Antibody Fv variants against an ArsR-type HTH protein

The starting design is an antibody Fv that sits across helices, loops and strands of its target, an HTH arsR-type domain-containing protein from Rhodobacterales.

Target sequence: MERSKVLASLSALANEDRLDLVRLLVPRGSEGMAAGDIGRALGLSASRLSFHLSVLEQAGLVTSRRVSRNVIYATDLAGIGGAISYLLADCCMDHPEVLACCGASARHALHLVAEGDRSPRLADPGFTDRSVTGRDVTGPES

Starting design: VH: QVQLVQSGAEVKKPGASVKVSCKASGYNFKAYLMHWVRQAPGQGLEWMGFIIPVIDTTKYNEKFKGKATMTSDTSASTAYMELSSLRSDDTAVYYCARTDDVLLYMAYWGQGTTVTVSS VL: DIVMTQSPSTLSASVGDRVTITCKASQSVDYDLAWYQQKPGKAPKLLISDADSLESGVPSRFSGSGSGTEFTLTISSLQPDDFATYFCQQTRETPSTFGQGTKLEIK

Computed backbone of the complex, before any changes:
């Protein structure tokens, strides 16, 4: 994924309303939600919503389709995945301490996928596989 | 397939509180909003608000602010509504309802929980 | 708050009749209107969304129309199973509001 596209994606996600919008849509998958209903759920005016959806769509984080008089928005998981993959692969590969921070939850999920598990999860925040790095990072917790 | 099962009927005295539960199954609980609607005896339907489980955000009908508190436990796929400082005019059937697949309408309903407030 | 007014409050009709229930909003709700059916002792059932979109599994004898401030629910050939109370709901603004209901009695 190009760096400029990654920067556009990260910039688009650096906003409370757009982050909530993406979080609202992710669990719905390709079904998505009608634009007007997104606005009502999040308490956004039509003009503010249209602006945010445009920013997200231009960044490749959402897609849209018309169904009758509704425009349905859904997350573009390939776009989101591409931005995350750039951060994890490039940053983590280039810096051992960043790799350690990426580690417990992301390594656990990747390990489950590599073993053929159907539903990888970031479920064990206390669990870390430190066999590769040997170091714990005590950064901010959320 | 989609199923909303509410807690059983409650009889309470004025001034008490009650917490109604709504356990969801057959779908991804985080993907949909959960509404609460009340129906007083012999009356119409009254929208109380909704919760968005994935972002843990609520929207209340102003009439019920301070009366109702809506929460959810996404690990248990369960929504809750607590009513405080109960009065006799809080006697009603309380429904939980899930949104439609695309539009923000109440497509699936729980069976209702009768709350009776009497001296 | 947007007031939803249904008419008539009670409607008596025979099996096979064409019936129409109206719902009027105190201000425009565009197309943001749903229709529900409720039988005694049961939860409401969504029939129509977005003013005119028939929900999956709802018989085709049900139809909705209208926009702005005036909406109708039509049952083209009344069946015994249609004996119920019907509500409209606007979702244009919070608080979302329902009409007072129309009780359809089969005679």
């Amino acid at each position: 994924m190009e760096r400029s596209k990654v920067l556009a994606s990260l910039s688009a996600l650096a906003n409370e309303d757009r982050l909530d919008l993406v979080r609202l849509l992710v669990p719905r998958g390709s079904e998505g939600m009608a634009a007007g209903d997104i606005g009502r759920a999040l308490g956004l005016s039509a003009s503010r919503l249209s602006f945010h959806l445009s920013v997200l769509e231009q960044a490749g984080l959402v897609t849209s389709r018309r169904v009758s008089r509704n425009v349905i928005y859904a997350t573009d998981l390939a776009g989101i995945g591409g931005a995350i993959s750039y951060l994890l692969a490039d940053c983590c590969m280039d810096h051992p301490e960043v790799l350690a921070c990426c580690g417990a939850s992301a390594r656990h999920a990747l390990h489950l996928v590599a073993e053929g598990d159907r539903s990888p999860r970031l479920a064990d925040p206390g669990f870390t596989d430190r066999s590769v790095t040997g170091r714990d990072v005590t950064g901010p917790e959320s | 397939q989609v199923q909303l099962v509410q807690s059983g009927a409650e009889v309470k005295k004025p001034g008490a509180s009650v917490k109604v539960s709504c356990k969801a199954s057959g779908y991804n609980f985080k993907a949909y909003l959960m509404h609460w609607v009340r129906q007083a005896p012999g009356q119409g339907l009254e929208w109380m608000g909704f919760i968005i489980p994935v972002i843990d955000t609520t929207k209340y009908n102003e009439k019920f602010k301070g009366k109702a508190t809506m929460t959810s436990d996404t690990s248990a796929s369960t929504a809750y509504m607590e009513l405080s400082s109960l009065r006799s005019d809080d006697t009603a059937v309380y429904y939980c309802a899930r949104t439609d697949d695309v539009l923000l309408y109440m497509a699936y309903w729980g069976q209702g929980t009768t709350v009776t407030v009497s001296s | 708050d947007i007031v939803m007014t249904q008419s008539p409050s009670t409607l008596s009709a025979s099996v096979g009749d064409r019936v129409t229930i109206t719902c009027k909003a105190s201000q425009s709700v565009d197309y943001d209107l749903a229709w529900y059916q409720q039988k005694p002792g049961k939860a409401p059932k969504l029939l129509i969304s977005d003013a005119d979109s028939l929900e999956s599994g709802v018989p085709s004898r049900f139809s909705g129309s209208g926009s702005g401030t005036e909406f109708t629910l039509t049952i083209s050939s009344l069946q015994p199973d249609d004996f119920a109370t019907y509500f409209c709901q606007q979702t244009r603004e919070t608080p979302s509001t329902f009409g007072q209901g129309t009780k359809l009695e089969i005679k």

Residues are numbered sequentially along each chain, not by an antibody scheme. In VH, CDR-H1 lies over target Pro27, Arg28 and Glu31, CDR-H2 reaches target Asp20, Arg23 and Ala41, and CDR-H3 runs past target Ala34 and Asp37. VL faces target Arg40, Arg69 and Asn70. All structures and changes in binding here are predictions, not measurements.

1. The first mutant changes VL tyrosine 31 to arginine. The tyrosine, in CDR-L1, rests against target Arg69. When this edit is modeled, the complex is greatly destabilized. No reliable pose emerges, but replacing an aromatic ring with a positive charge beside target Arg69 probably trades packing for repulsion. The start remains the working design.

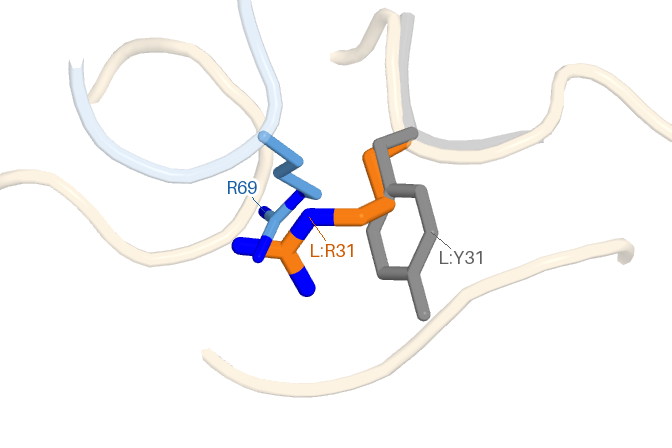
VL tyrosine 31 (gray) to arginine (orange), overlaid on the working design's pose, with target Arg69 (blue). In every panel, a dashed line is a polar contact in that particular model; the text follows the consensus of the predictions, so the two can differ.

2. This mutant takes VH leucine 103 to glycine. In CDR-H3, the leucine only grazes target Ala34, Asp37 and Asn70. Our model estimates that binding hardly changes, and the leucine stays. The glycine brushes target Arg28, Met33 and Asp37, while VH Leu104 gains packing against target Met33. The side chain of VH Leu103 apparently contributes little.

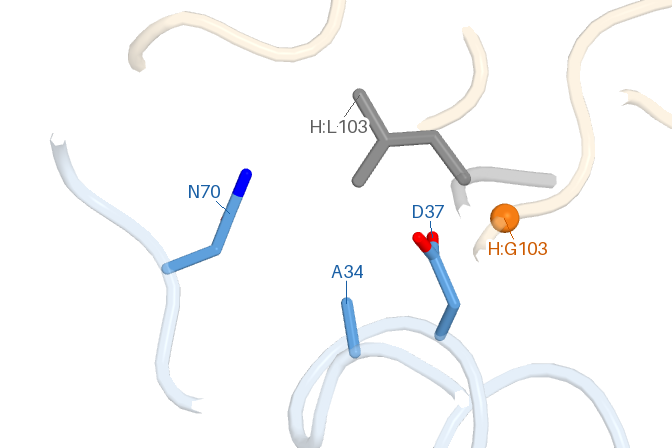
VH leucine 103 to glycine, with target Ala34, Asp37 and Asn70.

3. The edit is VL tyrosine 31 to threonine, replacing the ring that lies against target Arg69. The binder is now predicted to bind far less readily, so the tyrosine is retained. The mutant cannot be placed with confidence. Threonine is uncharged, which suggests that losing the broad, flat ring is costly even without added repulsion.

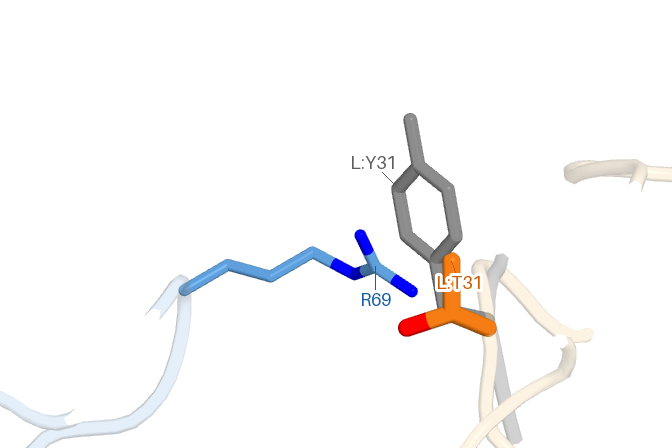
VL tyrosine 31 to threonine, overlaid on the working design's pose, with target Arg69.

4. In CDR-H2, VH isoleucine 55 to leucine alters a side chain that leans on target Asp20 and Arg23. Upon this edit, the complex is predicted to form more readily, and the mutant becomes the working design. Leucine meets the same residues, so the contacts do not explain the gain. Its different branching may fit the helix surface better.

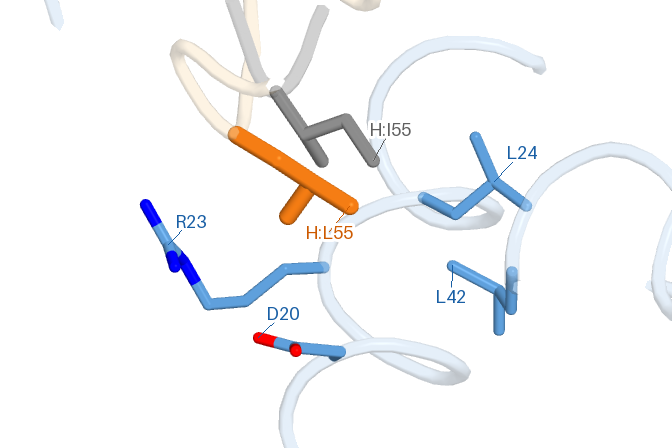
VH isoleucine 55 to leucine, with target Asp20, Arg23, Leu24 and Leu42.

5. This mutant changes VL arginine 92 to tryptophan in CDR-L3, where the arginine sits near the similarly charged target Arg40. For this edit, the model expects binding to hold about level, and the arginine stays. Tryptophan makes only glancing contact with target Arg40. The neighboring positive charges may cost little, and the ring seems to add little.

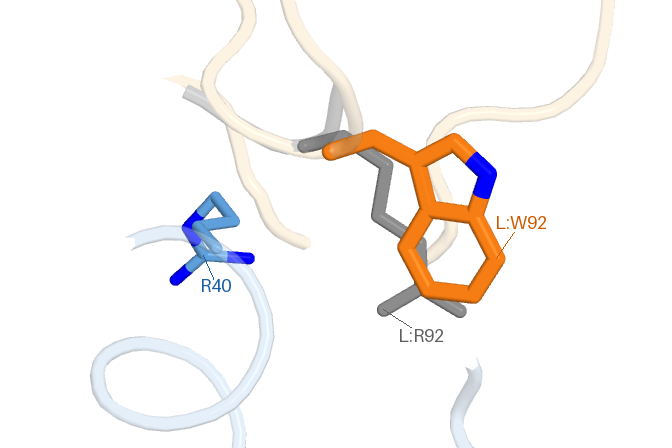
VL arginine 92 to tryptophan, with target Arg40.

6. The edit is VH alanine 31 to tyrosine. This CDR-H1 alanine nestles against target Pro27 and makes a backbone hydrogen bond to target Arg28. When the tyrosine is modeled, the complex is strongly destabilized, and the edit is dropped. There is no dependable pose to inspect, but a large ring plausibly crowds a spot where the loop approaches the target closely.

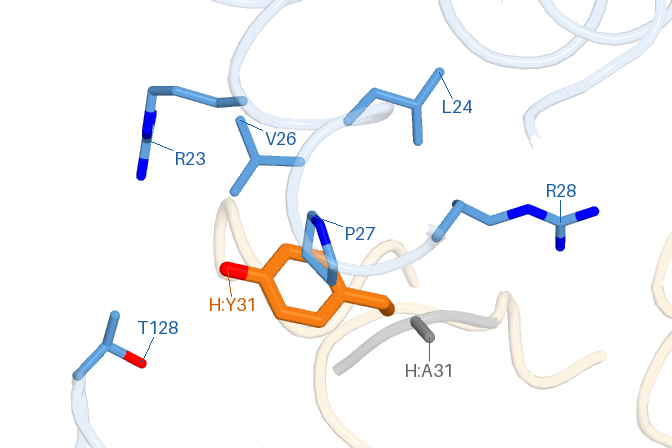
VH alanine 31 to tyrosine, overlaid on the working design's pose, with target residues including Val26, Pro27 and Arg28.

7. In CDR-L1, VL aspartate 32 to tryptophan replaces a residue that forms a salt bridge with target Arg40. Our model estimates that this sharply diminishes binding, so the aspartate is kept. The mutant's placement is uncertain. Tryptophan cannot make the salt bridge and is much bulkier, and either could account for the loss.

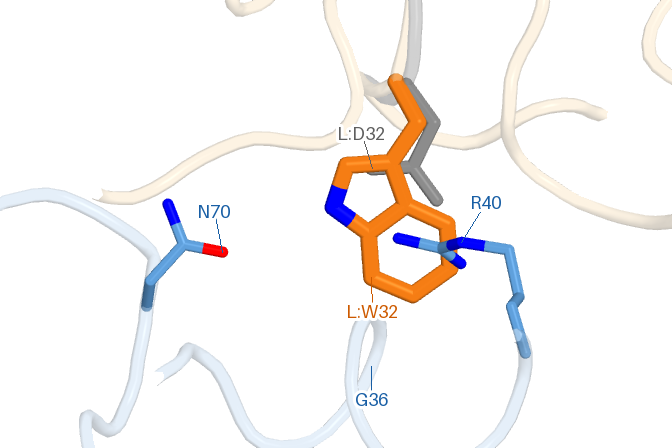
VL aspartate 32 to tryptophan, overlaid on the working design's pose, with target Gly36, Arg40 and Asn70.

8. This mutant takes VH aspartate 101 to proline. The CDR-H3 aspartate makes a backbone hydrogen bond to target Arg28 and lies against target Glu31, another acid. The binder is now predicted to bind more readily, and the edit joins VH Leu55 in the working design. Proline preserves the hydrogen bond, though the packing against target Glu31 lapses, as does that of VH Lys30 against target Pro27. Relief of charge repulsion is the likely benefit, and proline may also stiffen the loop.

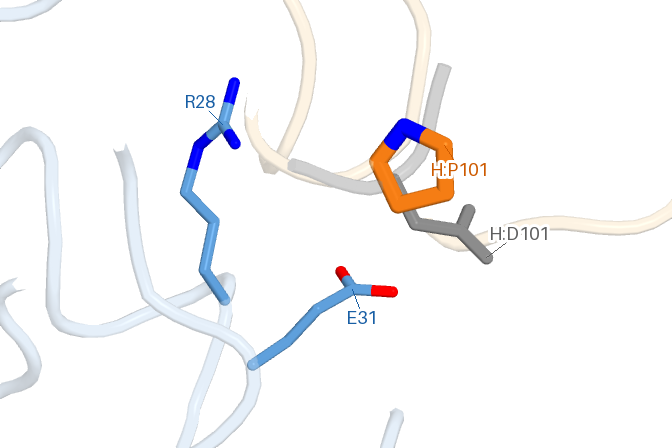
VH aspartate 101 to proline, with target Arg28 and Glu31.

9. The edit is VH leucine 55 to asparagine, at the contact with target Asp20 and Arg23. Upon this change, the complex is expected to form far less readily, and the leucine remains. No trustworthy pose is found. Asparagine is similar in size but polar, so the position probably depends on hydrophobic packing against the carbon portions of those charged side chains.

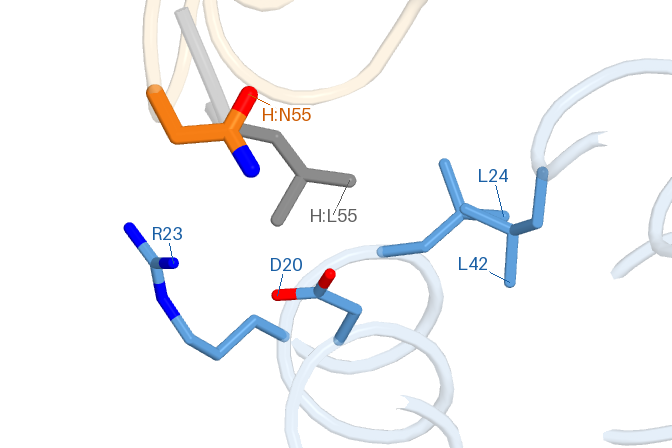
VH leucine 55 to asparagine, overlaid on the working design's pose, with target Asp20, Arg23, Leu24 and Leu42.

10. In CDR-H1, VH leucine 33 to tryptophan enlarges a residue in light contact with target Leu24, Met33 and Ala41. For this edit, the model expects binding to fall steeply, and it is not adopted. Tryptophan presses against target Met33, Asp37 and Ala41, and the pose shifts. VH Val54 and Leu55 gain contact with target Leu24, but VH Phe50 leaves target Ala41, and VH Val102 loses its main-chain hydrogen bond with target Ala34. The ring seems to lever the binder away from contacts worth more than those it adds.

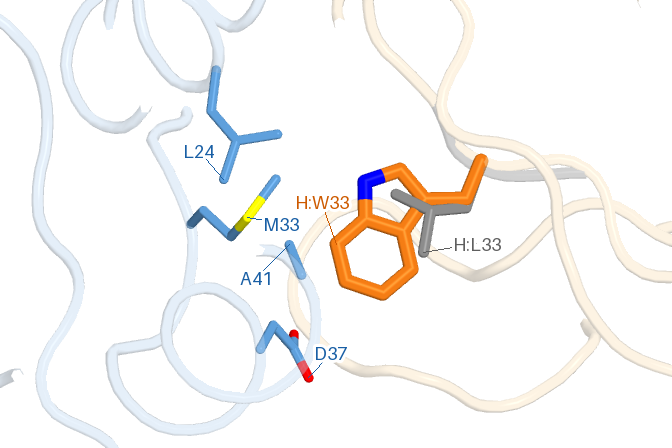
VH leucine 33 to tryptophan, with the old binder overlaid on the new pose, beside target Leu24, Met33, Asp37 and Ala41.

11. This mutant changes VL tyrosine 31 to tryptophan, where the tyrosine meets target Arg69. When the edit is modeled, the complex is essentially unaffected, and the working design stands. Tryptophan also lies against target Arg69, suggesting that a larger aromatic face does the same job with no added benefit.

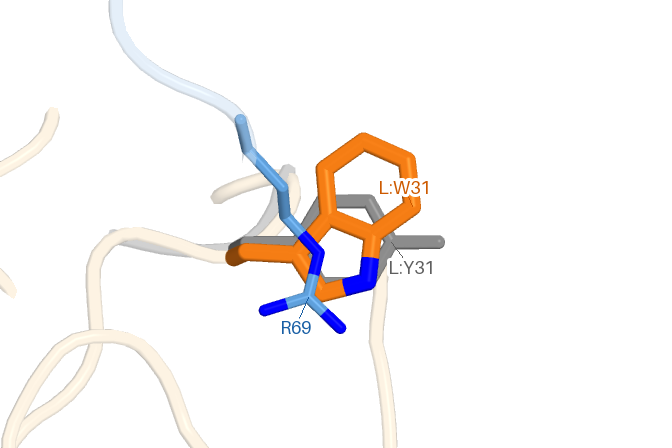
VL tyrosine 31 to tryptophan, with target Arg69.

12. The edit is VH leucine 103 to histidine, replacing the side chain that skims target Ala34, Asp37 and Asn70. Our model estimates that this boosts binding, and the mutant becomes the working design. Histidine hydrogen-bonds to target Asp37 and packs against both it and target Asn70. A polar ring that donates a hydrogen bond probably makes use of a patch that leucine and glycine scarcely engage.

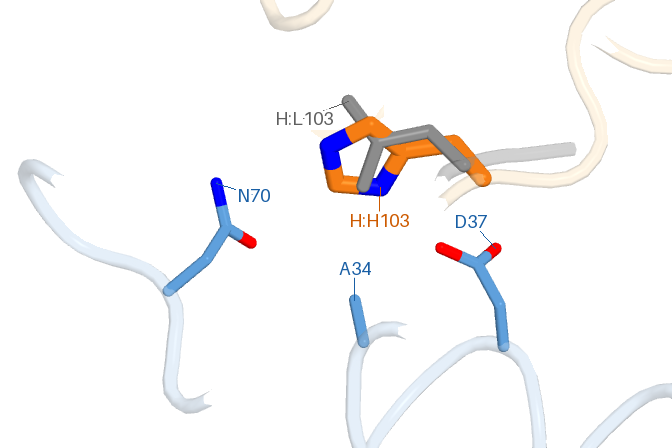
VH leucine 103 to histidine, with target Ala34, Asp37 and Asn70.

13. This mutant takes VH histidine 103 to aspartate. The histidine hydrogen-bonds to target Asp37 and touches target Asn70. The binder is now predicted to bind much less readily, so the histidine stays. Aspartate hardly reaches target Asp37. VH Val102 loses its hydrogen bond with target Ala34 and its packing against target Glu31, and VH Leu104 exchanges target Met33 for Arg40. VH Asn28 gains a hydrogen bond to the backbone of target Pro27, and VH Leu33 settles against target Ala41. Repulsion from target Asp37 likely unsettles CDR-H3, outweighing these gains.

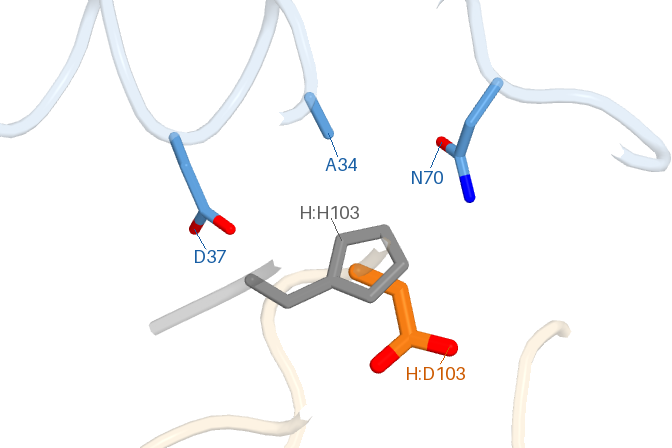
VH histidine 103 to aspartate, with target Ala34, Asp37 and Asn70.

14. The edit is VL tyrosine 31 to histidine, again at the contact with target Arg69. Upon this edit, the complex is predicted to form about as readily, and the tyrosine is kept. Histidine maintains the packing against target Arg69. Taken with the other mutants here, this suggests that an aromatic ring matters more than its exact size.

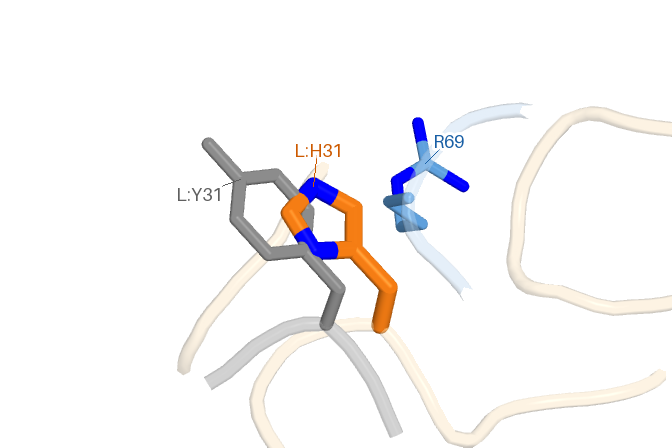
VL tyrosine 31 to histidine, with target Arg69.

The best design overall carries VH isoleucine 55 to leucine, aspartate 101 to proline and leucine 103 to histidine. It is predicted to bind far better than the start, with a confidently modeled interface.

Final design: VH: QVQLVQSGAEVKKPGASVKVSCKASGYNFKAYLMHWVRQAPGQGLEWMGFIIPVLDTTKYNEKFKGKATMTSDTSASTAYMELSSLRSDDTAVYYCARTDPVHLYMAYWGQGTTVTVSS VL: DIVMTQSPSTLSASVGDRVTITCKASQSVDYDLAWYQQKPGKAPKLLISDADSLESGVPSRFSGSGSGTEFTLTISSLQPDDFATYFCQQTRETPSTFGQGTKLEIK

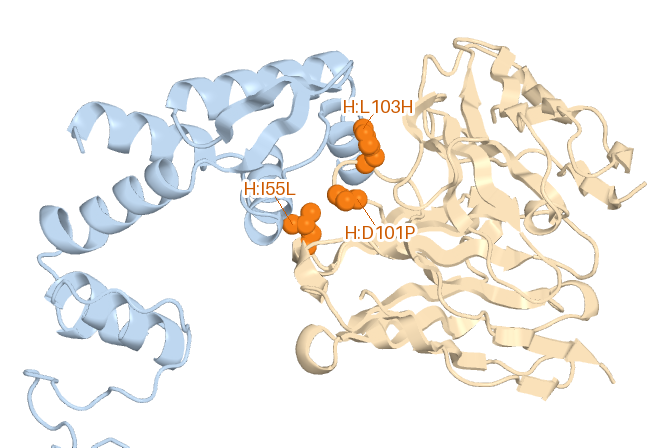
The whole final complex, with the target pale blue, the binder pale orange and side chains that differ from the start as orange spheres.

Against this target, the predictions favor a CDR-H3 suited to acidic neighbors: proline at VH 101 beside target Glu31, a hydrogen-bonding histidine at VH 103 facing target Asp37, and an intact main-chain hydrogen bond from VH Val102 to target Ala34. They also favor a hydrophobic side chain at VH 55, preferably leucine, an aromatic ring at VL 31 against target Arg69, and aspartate at VL 32 paired with target Arg40. They argue against aspartate at VH 101 or 103, a polar amide at VH 55, arginine or threonine at VL 31, and bulky rings at VH 31, VH 33 or VL 32.